Student: The target is a fibronectin type-III domain-containing protein from Eucampia antarctica.

Target sequence: MTTPSQPKPTLVEATETVISVDFSPEASVQKYELKWKDYAAQSWDSKQVEFTTSDGKINVEVTNLNPGTTYCLKLVAEGKEEGPELIVDTETIGCTPKQKTCCTVQ

Starting minibinder sequence: GPYLKKLYNKILAKKLIKAIRILLEIQIFAYENGASKETIVKIADSIRFLESIVSKNDFEEEVYEEIKEMRKEAKKKIYANQ

Modelled complex:
Amino acid sequence: MTTPSQPKPTLVEATETVISVDFSPEASVQKYELKWKDYAAQSWDSKQVEFTTSDGKINVEVTNLNPGTTYCLKLVAEGKEEGPELIVDTETIGCTPKQKTCCTVQ
Amino acid sequence: GPYLKKLYNKILAKKLIKAIRILLEIQIFAYENGASKETIVKIADSIRFLESIVSKNDFEEEVYEEIKEMRKEAKKKIYANQ
């Protein structure tokens, strides 16, 4: 009855090179792994999610990402199937004109 | 001359804003209807391509602010239900 859906990470923030997500861990799960990849990549990167309490939301950051790239992210709970994928675009460096911020005359 | 270039830039900016707005609407529609990852990425690439044209031009500040706001609103719709 209380078999919750596998958690899907929720977007907190995406920059050019960082994606920050959070999720609410299930009380019965002691370990999670966050997996991510460029949508076109052949394999997933991963890292263990550190937490010591079961209350509140857990925030996880993924860094050193490529700007202007679509990433897939998912959580894998220990002993359970992989969760649903979140699809996130990193920001592009070209959104802000660099010459516009200079004092340009003529 | 410099006045002709200013007119050209103004027209180009308006057309780019309109095109980006339409692509963002398509992006929202695709997400809401469960489009494939490939389709979603192609729409995102198209938006990024047009944004790269914007960044290479010397447009008025209001152009960049409008595009940023449009993206912000589209992100709200895309990620609110994820």

Tutor: Every structure and binding outcome here is computationally predicted, not measured.

Student: What happens with the binder changes V41M, A44I and K75F?

Tutor: Predicted binding is reduced. In the starting binder, Val41 on helix 2 rests against the target's Tyr39 and Thr70, while Ala44 grazes target Thr70 and Asp89. Binder Lys75, on helix 3, forms a salt bridge with target Glu91. The mutant cannot be placed reliably. Added bulk or lost charge could be responsible, but the changes cannot be judged separately.

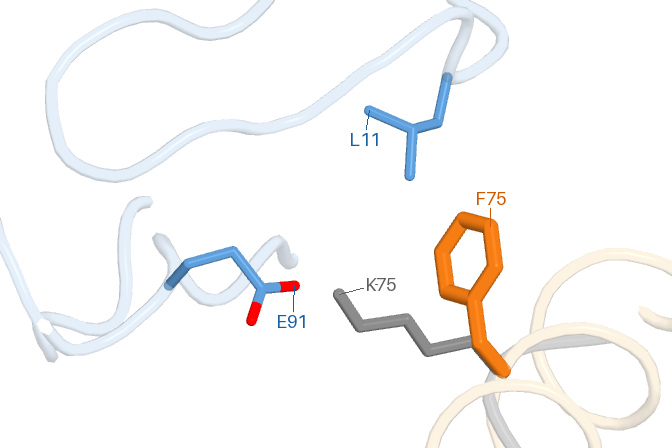
K75F overlaid on the earlier pose, with the old side chain gray, the new one orange, and target Leu11 and Glu91 blue. Each close-up shows one of several predicted models, with close polar atoms joined by dashes; some don't hold up in repeat predictions, and the text doesn't count them.

Student: What about N57V?

Tutor: Predicted binding is essentially unchanged. Neither asparagine nor valine at this binder loop position keeps in contact with the target. Binder Glu61 gains a contact with target Pro97, but the starting design remains the running best.

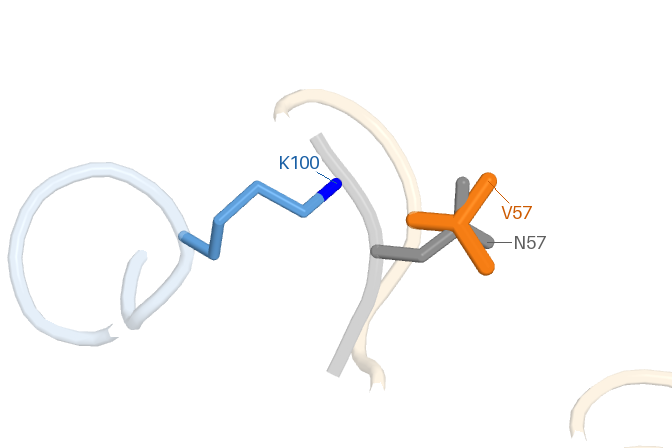
N57V, shown with target Lys100.

Student: And V41F?

Tutor: The modelled interface improves, making this the running best. Binder Phe41 meets the same target residues as valine did, Tyr39 and Thr70, and its broad aromatic ring may cover them more fully. The gain comes despite binder Ile40 loosening its contact with target Ile87.

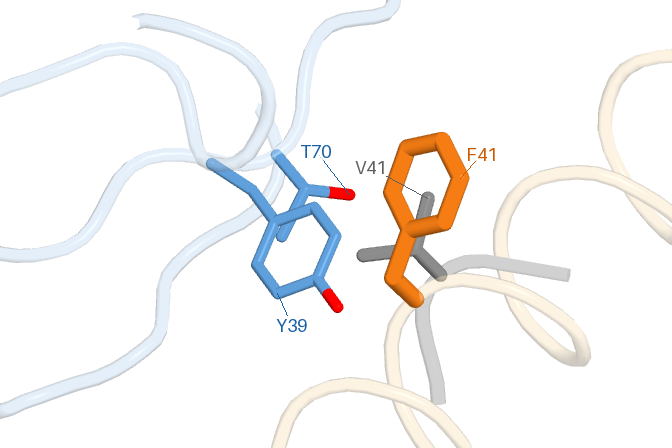
V41F beside target Tyr39 and Thr70.

Student: How do K37I, Y64H and K75R fare together?

Tutor: They are strongly disfavored by the calculation. Binder Lys37, on helix 2, lies against target Tyr39 and Ile87 and pairs with Glu85, a salt bridge isoleucine cannot make. On binder helix 3, Tyr64 skims target Cys95 to Pro97, and Lys75 pairs with target Glu91. The mutant has no dependable placement, and no single change can be blamed.

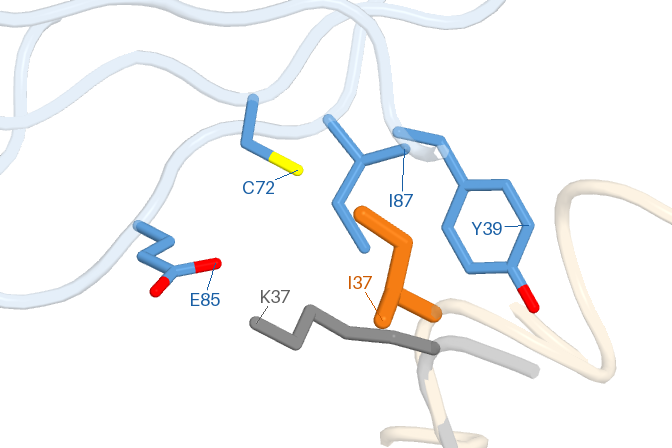
K37I among target Tyr39, Cys72, Glu85 and Ile87.

Student: What does I40L do?

Tutor: Predicted binding is improved, and the change joins V41F in the running best. On binder helix 2, Ile40 only brushes target Ile87, whereas Leu40 settles against it. The side chains are equal in size, so moving the branch farther from the backbone probably gives a better hydrophobic fit.

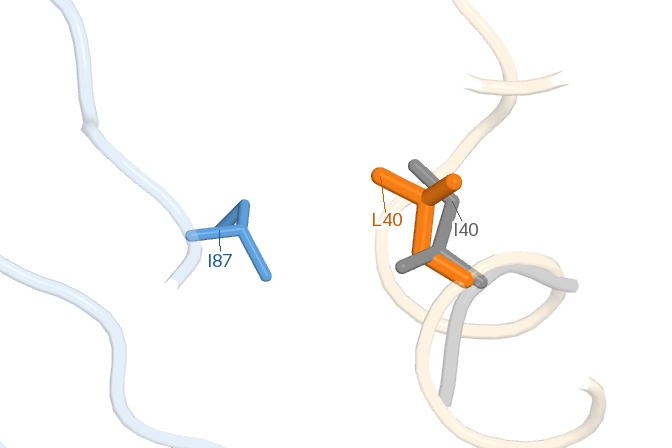
I40L next to target Ile87.

Student: What comes of Y31F, F41V and R71K?

Tutor: The modelled interface deteriorates. On binder helix 1, Phe31 still touches target Ile87 but lacks the hydroxyl that hydrogen-bonded to its backbone. Binder Val41 contacts target Tyr39 and Thr70, and Lys71 on helix 3 preserves the salt bridge to target Glu91. Elsewhere, binder Glu51 gains packing with target Cys95, while binder Lys37 loses packing with target Glu85. Undoing V41F plausibly contributes, though this mutant does not isolate it.

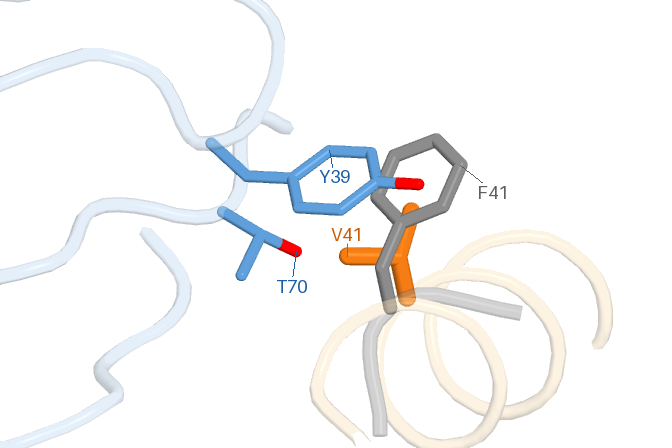
F41V with target Tyr39 and Thr70.

Student: And K75Y alone?

Tutor: Predicted binding is greatly reduced. Binder Lys75 leans on target Leu11 and pairs with Glu91, but with tyrosine the binder's position becomes uncertain. A rigid, neutral ring seems a poor substitute for a flexible chain with a positive tip.

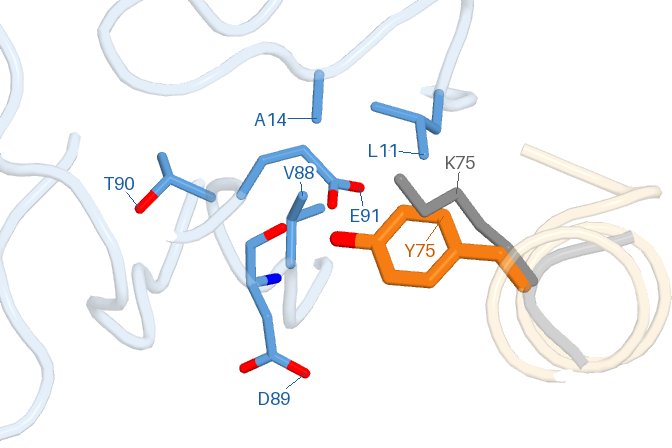
K75Y overlaid on the earlier pose, near target Leu11, Ala14 and Glu91.

Student: How does Y64D compare?

Tutor: The calculation disfavors it. Binder Tyr64 lies against target Thr96 and Pro97, while aspartate makes no lasting contact, perhaps because it is short and prefers water. Packing is also lost between binder Lys37 and target Glu85, and between binder Tyr79 and target Val88.

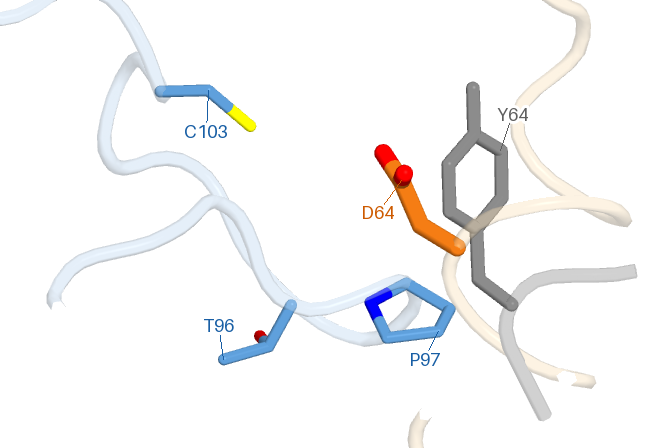
Y64D with target Thr96, Pro97 and Cys103.

Student: What about E51N?

Tutor: The modelled interface deteriorates sharply. Glu51, on binder helix 2, only grazes target Thr92, yet the asparagine mutant finds no reliable binding position. That faint contact does not explain so large an effect.

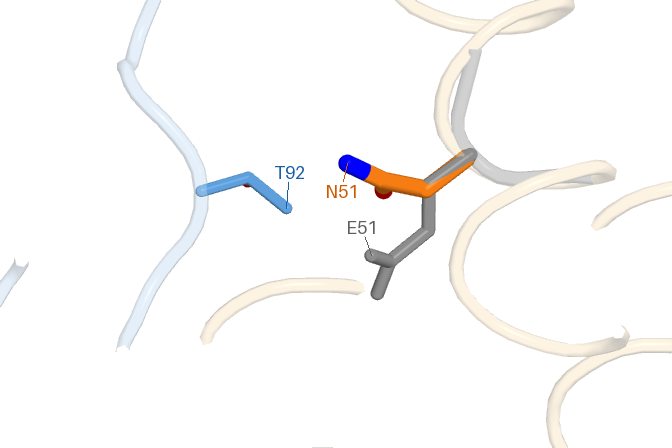
E51N overlaid on the earlier pose, beside target Thr92.

Student: What happens with Y31H, N57Q and D58E?

Tutor: This mutant is favored by the calculation, and all three changes enter the running best. Binder Tyr31 had rested on target Ile87 and hydrogen-bonded to its backbone, whereas His31 merely brushes it. Binder loop positions 57 and 58 have no persistent target contact before or after. The contacts do not account for the gain, and no one change can take the credit.

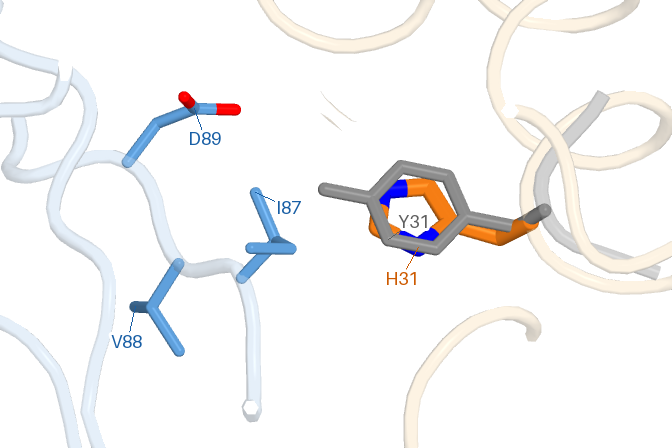
Y31H near target Ile87, Val88 and Asp89.

Student: And Y79N?

Tutor: Predicted binding is severely reduced. Tyr79, on binder helix 3, nestles among target Leu11, Leu86 and Val88 and hydrogen-bonds to the backbone of Ile87. The mutant cannot be positioned with confidence. Asparagine is probably too small and polar to cover these hydrophobic strand residues.

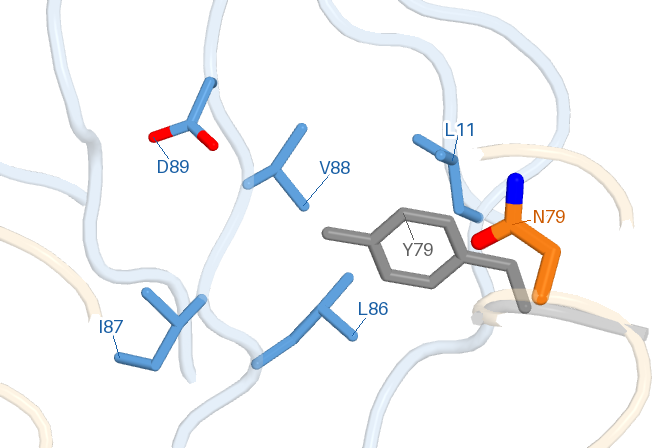
Y79N overlaid on the earlier pose, with target Leu11, Leu86, Ile87 and Val88.

Student: What do E38V, K56Q and E58D do?

Tutor: They leave predicted binding about the same and are not carried forward. On binder helix 2, Val38 sits against target Tyr39, which Glu38 only skimmed. Binder positions 56 and 58 still have no stable target partner. An added contact need not bring a net gain.

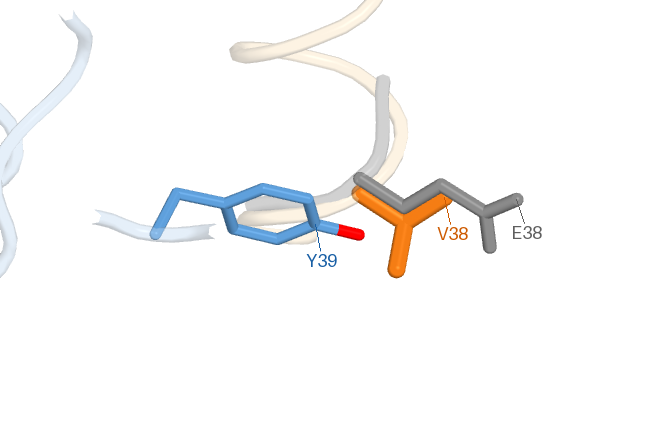
E38V beside target Tyr39.

Student: How does Y79R fare?

Tutor: Predicted binding is reduced. Binder Arg79 keeps the contact with target Leu11, but loses Leu86 and Val88, and its backbone hydrogen bond moves from target Ile87 to Val12. Its long chain may replace part of the ring's packing, which would explain why it costs less than asparagine.

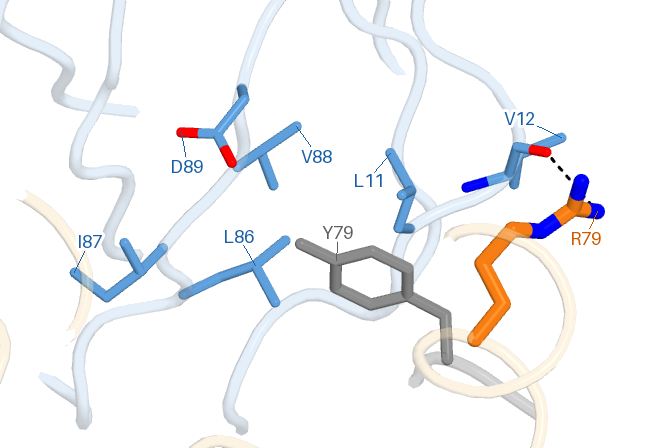
Y79R among target Leu11, Val12, Leu86, Ile87 and Val88.

Student: What about K75M?

Tutor: The calculation strongly disfavors it. In the running best, binder Lys75 hydrogen-bonds to the backbone of target Ala14 and pairs with Glu91. Methionine has similar reach but can make neither interaction, and the mutant's placement is unreliable. Together with K75Y, this suggests that the charged tip matters.

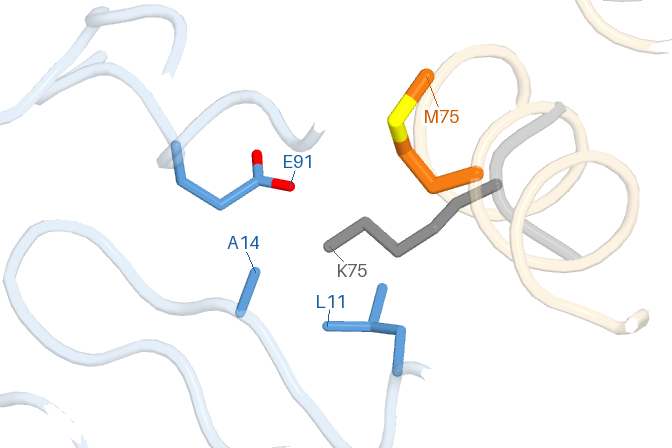
K75M overlaid on the earlier pose, with target Leu11, Ala14 and Glu91.

Student: And E38D, R48G and K68Q together?

Tutor: The modelled interface deteriorates greatly, leaving no trustworthy arrangement of the complex. Arg48, on binder helix 2, lies against target Gly68 and Thr92, hydrogen-bonds to the Gly68 backbone and Thr70, and forms a salt bridge with Asp89. Binder Glu38 only grazes target Tyr39, and binder Lys68 has no regular partner on the target. Losing the arginine side chain is the likeliest cause, although that change is not isolated.

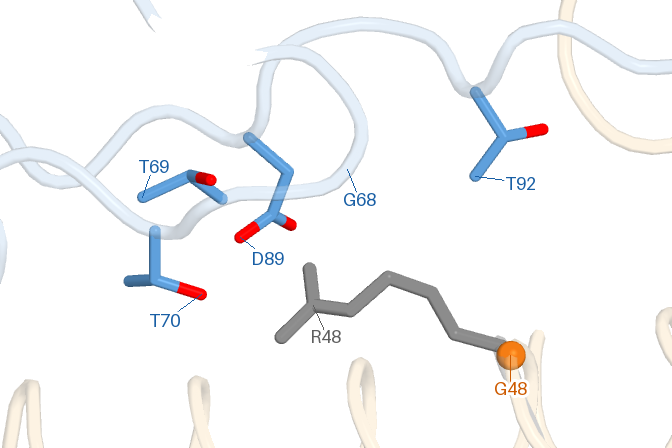
R48G overlaid on the earlier pose, with target Gly68, Thr70, Asp89 and Thr92.

Student: What does F41L do?

Tutor: Predicted binding is much reduced. Like phenylalanine, binder Leu41 contacts target Tyr39 and Thr70, but binder Lys75 loses its hydrogen bond to target Ala14. Since valine also trails phenylalanine, this patch appears to prefer a flat aromatic ring over a branched hydrophobic group.

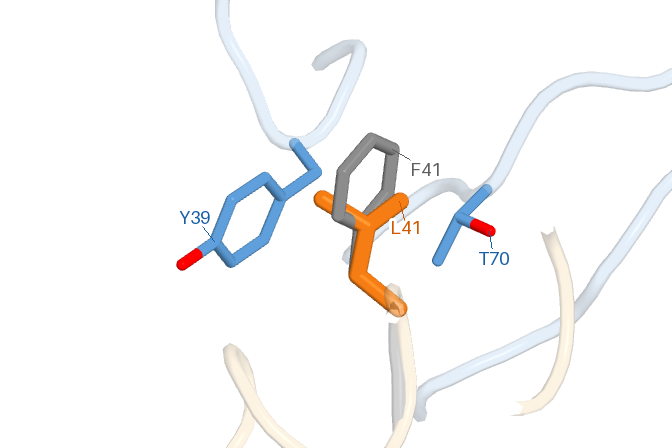
F41L next to target Tyr39 and Thr70.

Student: How about E51R?

Tutor: It is heavily disfavored by the calculation. Binder Glu51 has just a glancing contact with target Thr92, and with arginine no clear binding position emerges. Both replacements here remove a negative charge, which may matter, but the contacts do not show why.

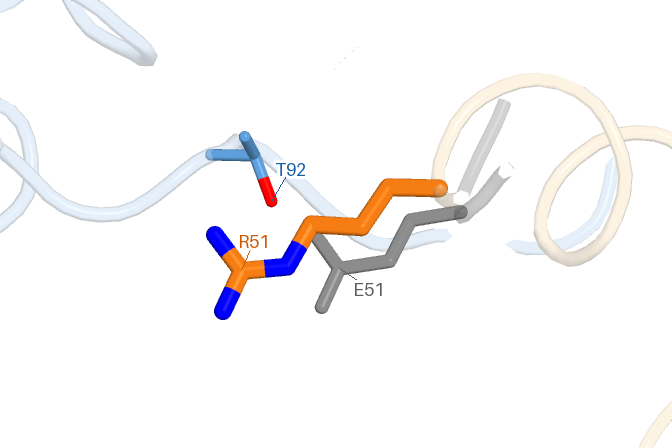
E51R overlaid on the earlier pose, near target Thr92.

Student: What happens with A44M?

Tutor: Predicted binding is sharply reduced. Binder Ala44, on helix 2, lightly touches target Thr70 and Asp89, and the methionine mutant cannot be placed reliably. There may be little room for a larger side chain, which would also fit the earlier mutant containing A44I.

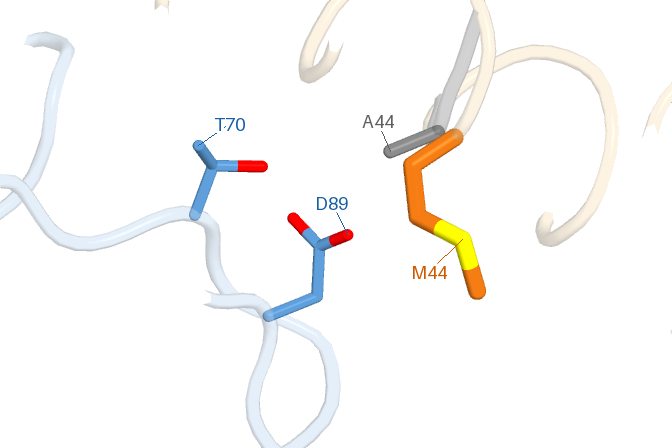
A44M overlaid on the earlier pose, beside target Thr70 and Asp89.

Student: And Q82Y?

Tutor: The modelled interface deteriorates severely. Gln82, at the binder's C-terminus, rests against target Thr10 and Leu11 and hydrogen-bonds to the Leu11 backbone. With tyrosine, the binding geometry is uncertain. A slender amide probably fits this strand in a way that a bulky ring cannot.

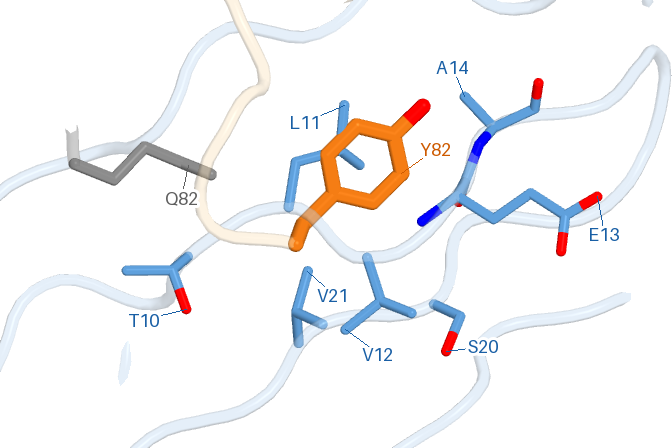
Q82Y overlaid on the earlier pose, near target Thr10, Leu11 and Val12.

Student: Which design is best overall?

Tutor: The one carrying Y31H, I40L, V41F, N57Q and D58E. Its predicted binding is greatly improved over the start, and its interface is modelled with confidence.

Final sequence: GPYLKKLYNKILAKKLIKAIRILLEIQIFAHENGASKETLFKIADSIRFLESIVSKQEFEEEVYEEIKEMRKEAKKKIYANQ

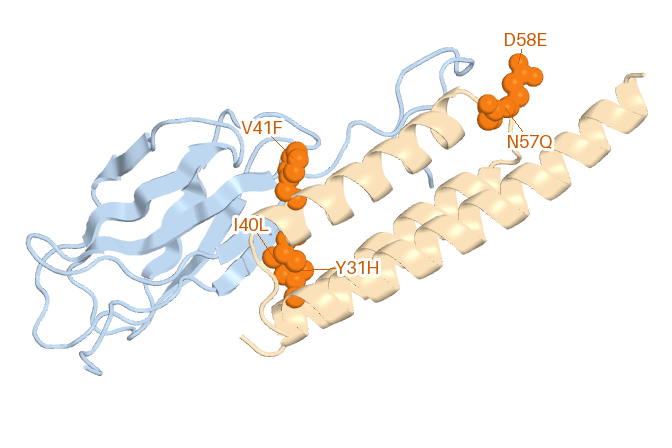
The final complex, with the target pale blue, the binder pale orange, and side chains that differ from the start as orange spheres.

Student: What does this target want from a binder?

Tutor: The predictions favor well-fitted hydrophobic groups alongside positive charges. For packing, they favor binder Phe41 against target Tyr39 and Thr70, binder Leu40 against target Ile87, and binder Tyr79 across target Leu11, Leu86 and Val88. For charge pairing, the binder's Lys37 meets target Glu85, its Arg48 meets target Asp89, and its Arg71 and Lys75 share target Glu91. Amides add hydrogen bonds, from binder Gln27 to target Asp89 and from binder Gln82 to the backbone of target Leu11.

On the binder, the predictions also favor keeping position 44 small and retaining Glu51, although the glutamate's role is unexplained. They argue against neutral replacements for Lys75, giving up the rings at 41 and 79, aspartate at 64, and a bulky ring at 82. Loop positions 57 and 58 appear more open to variation.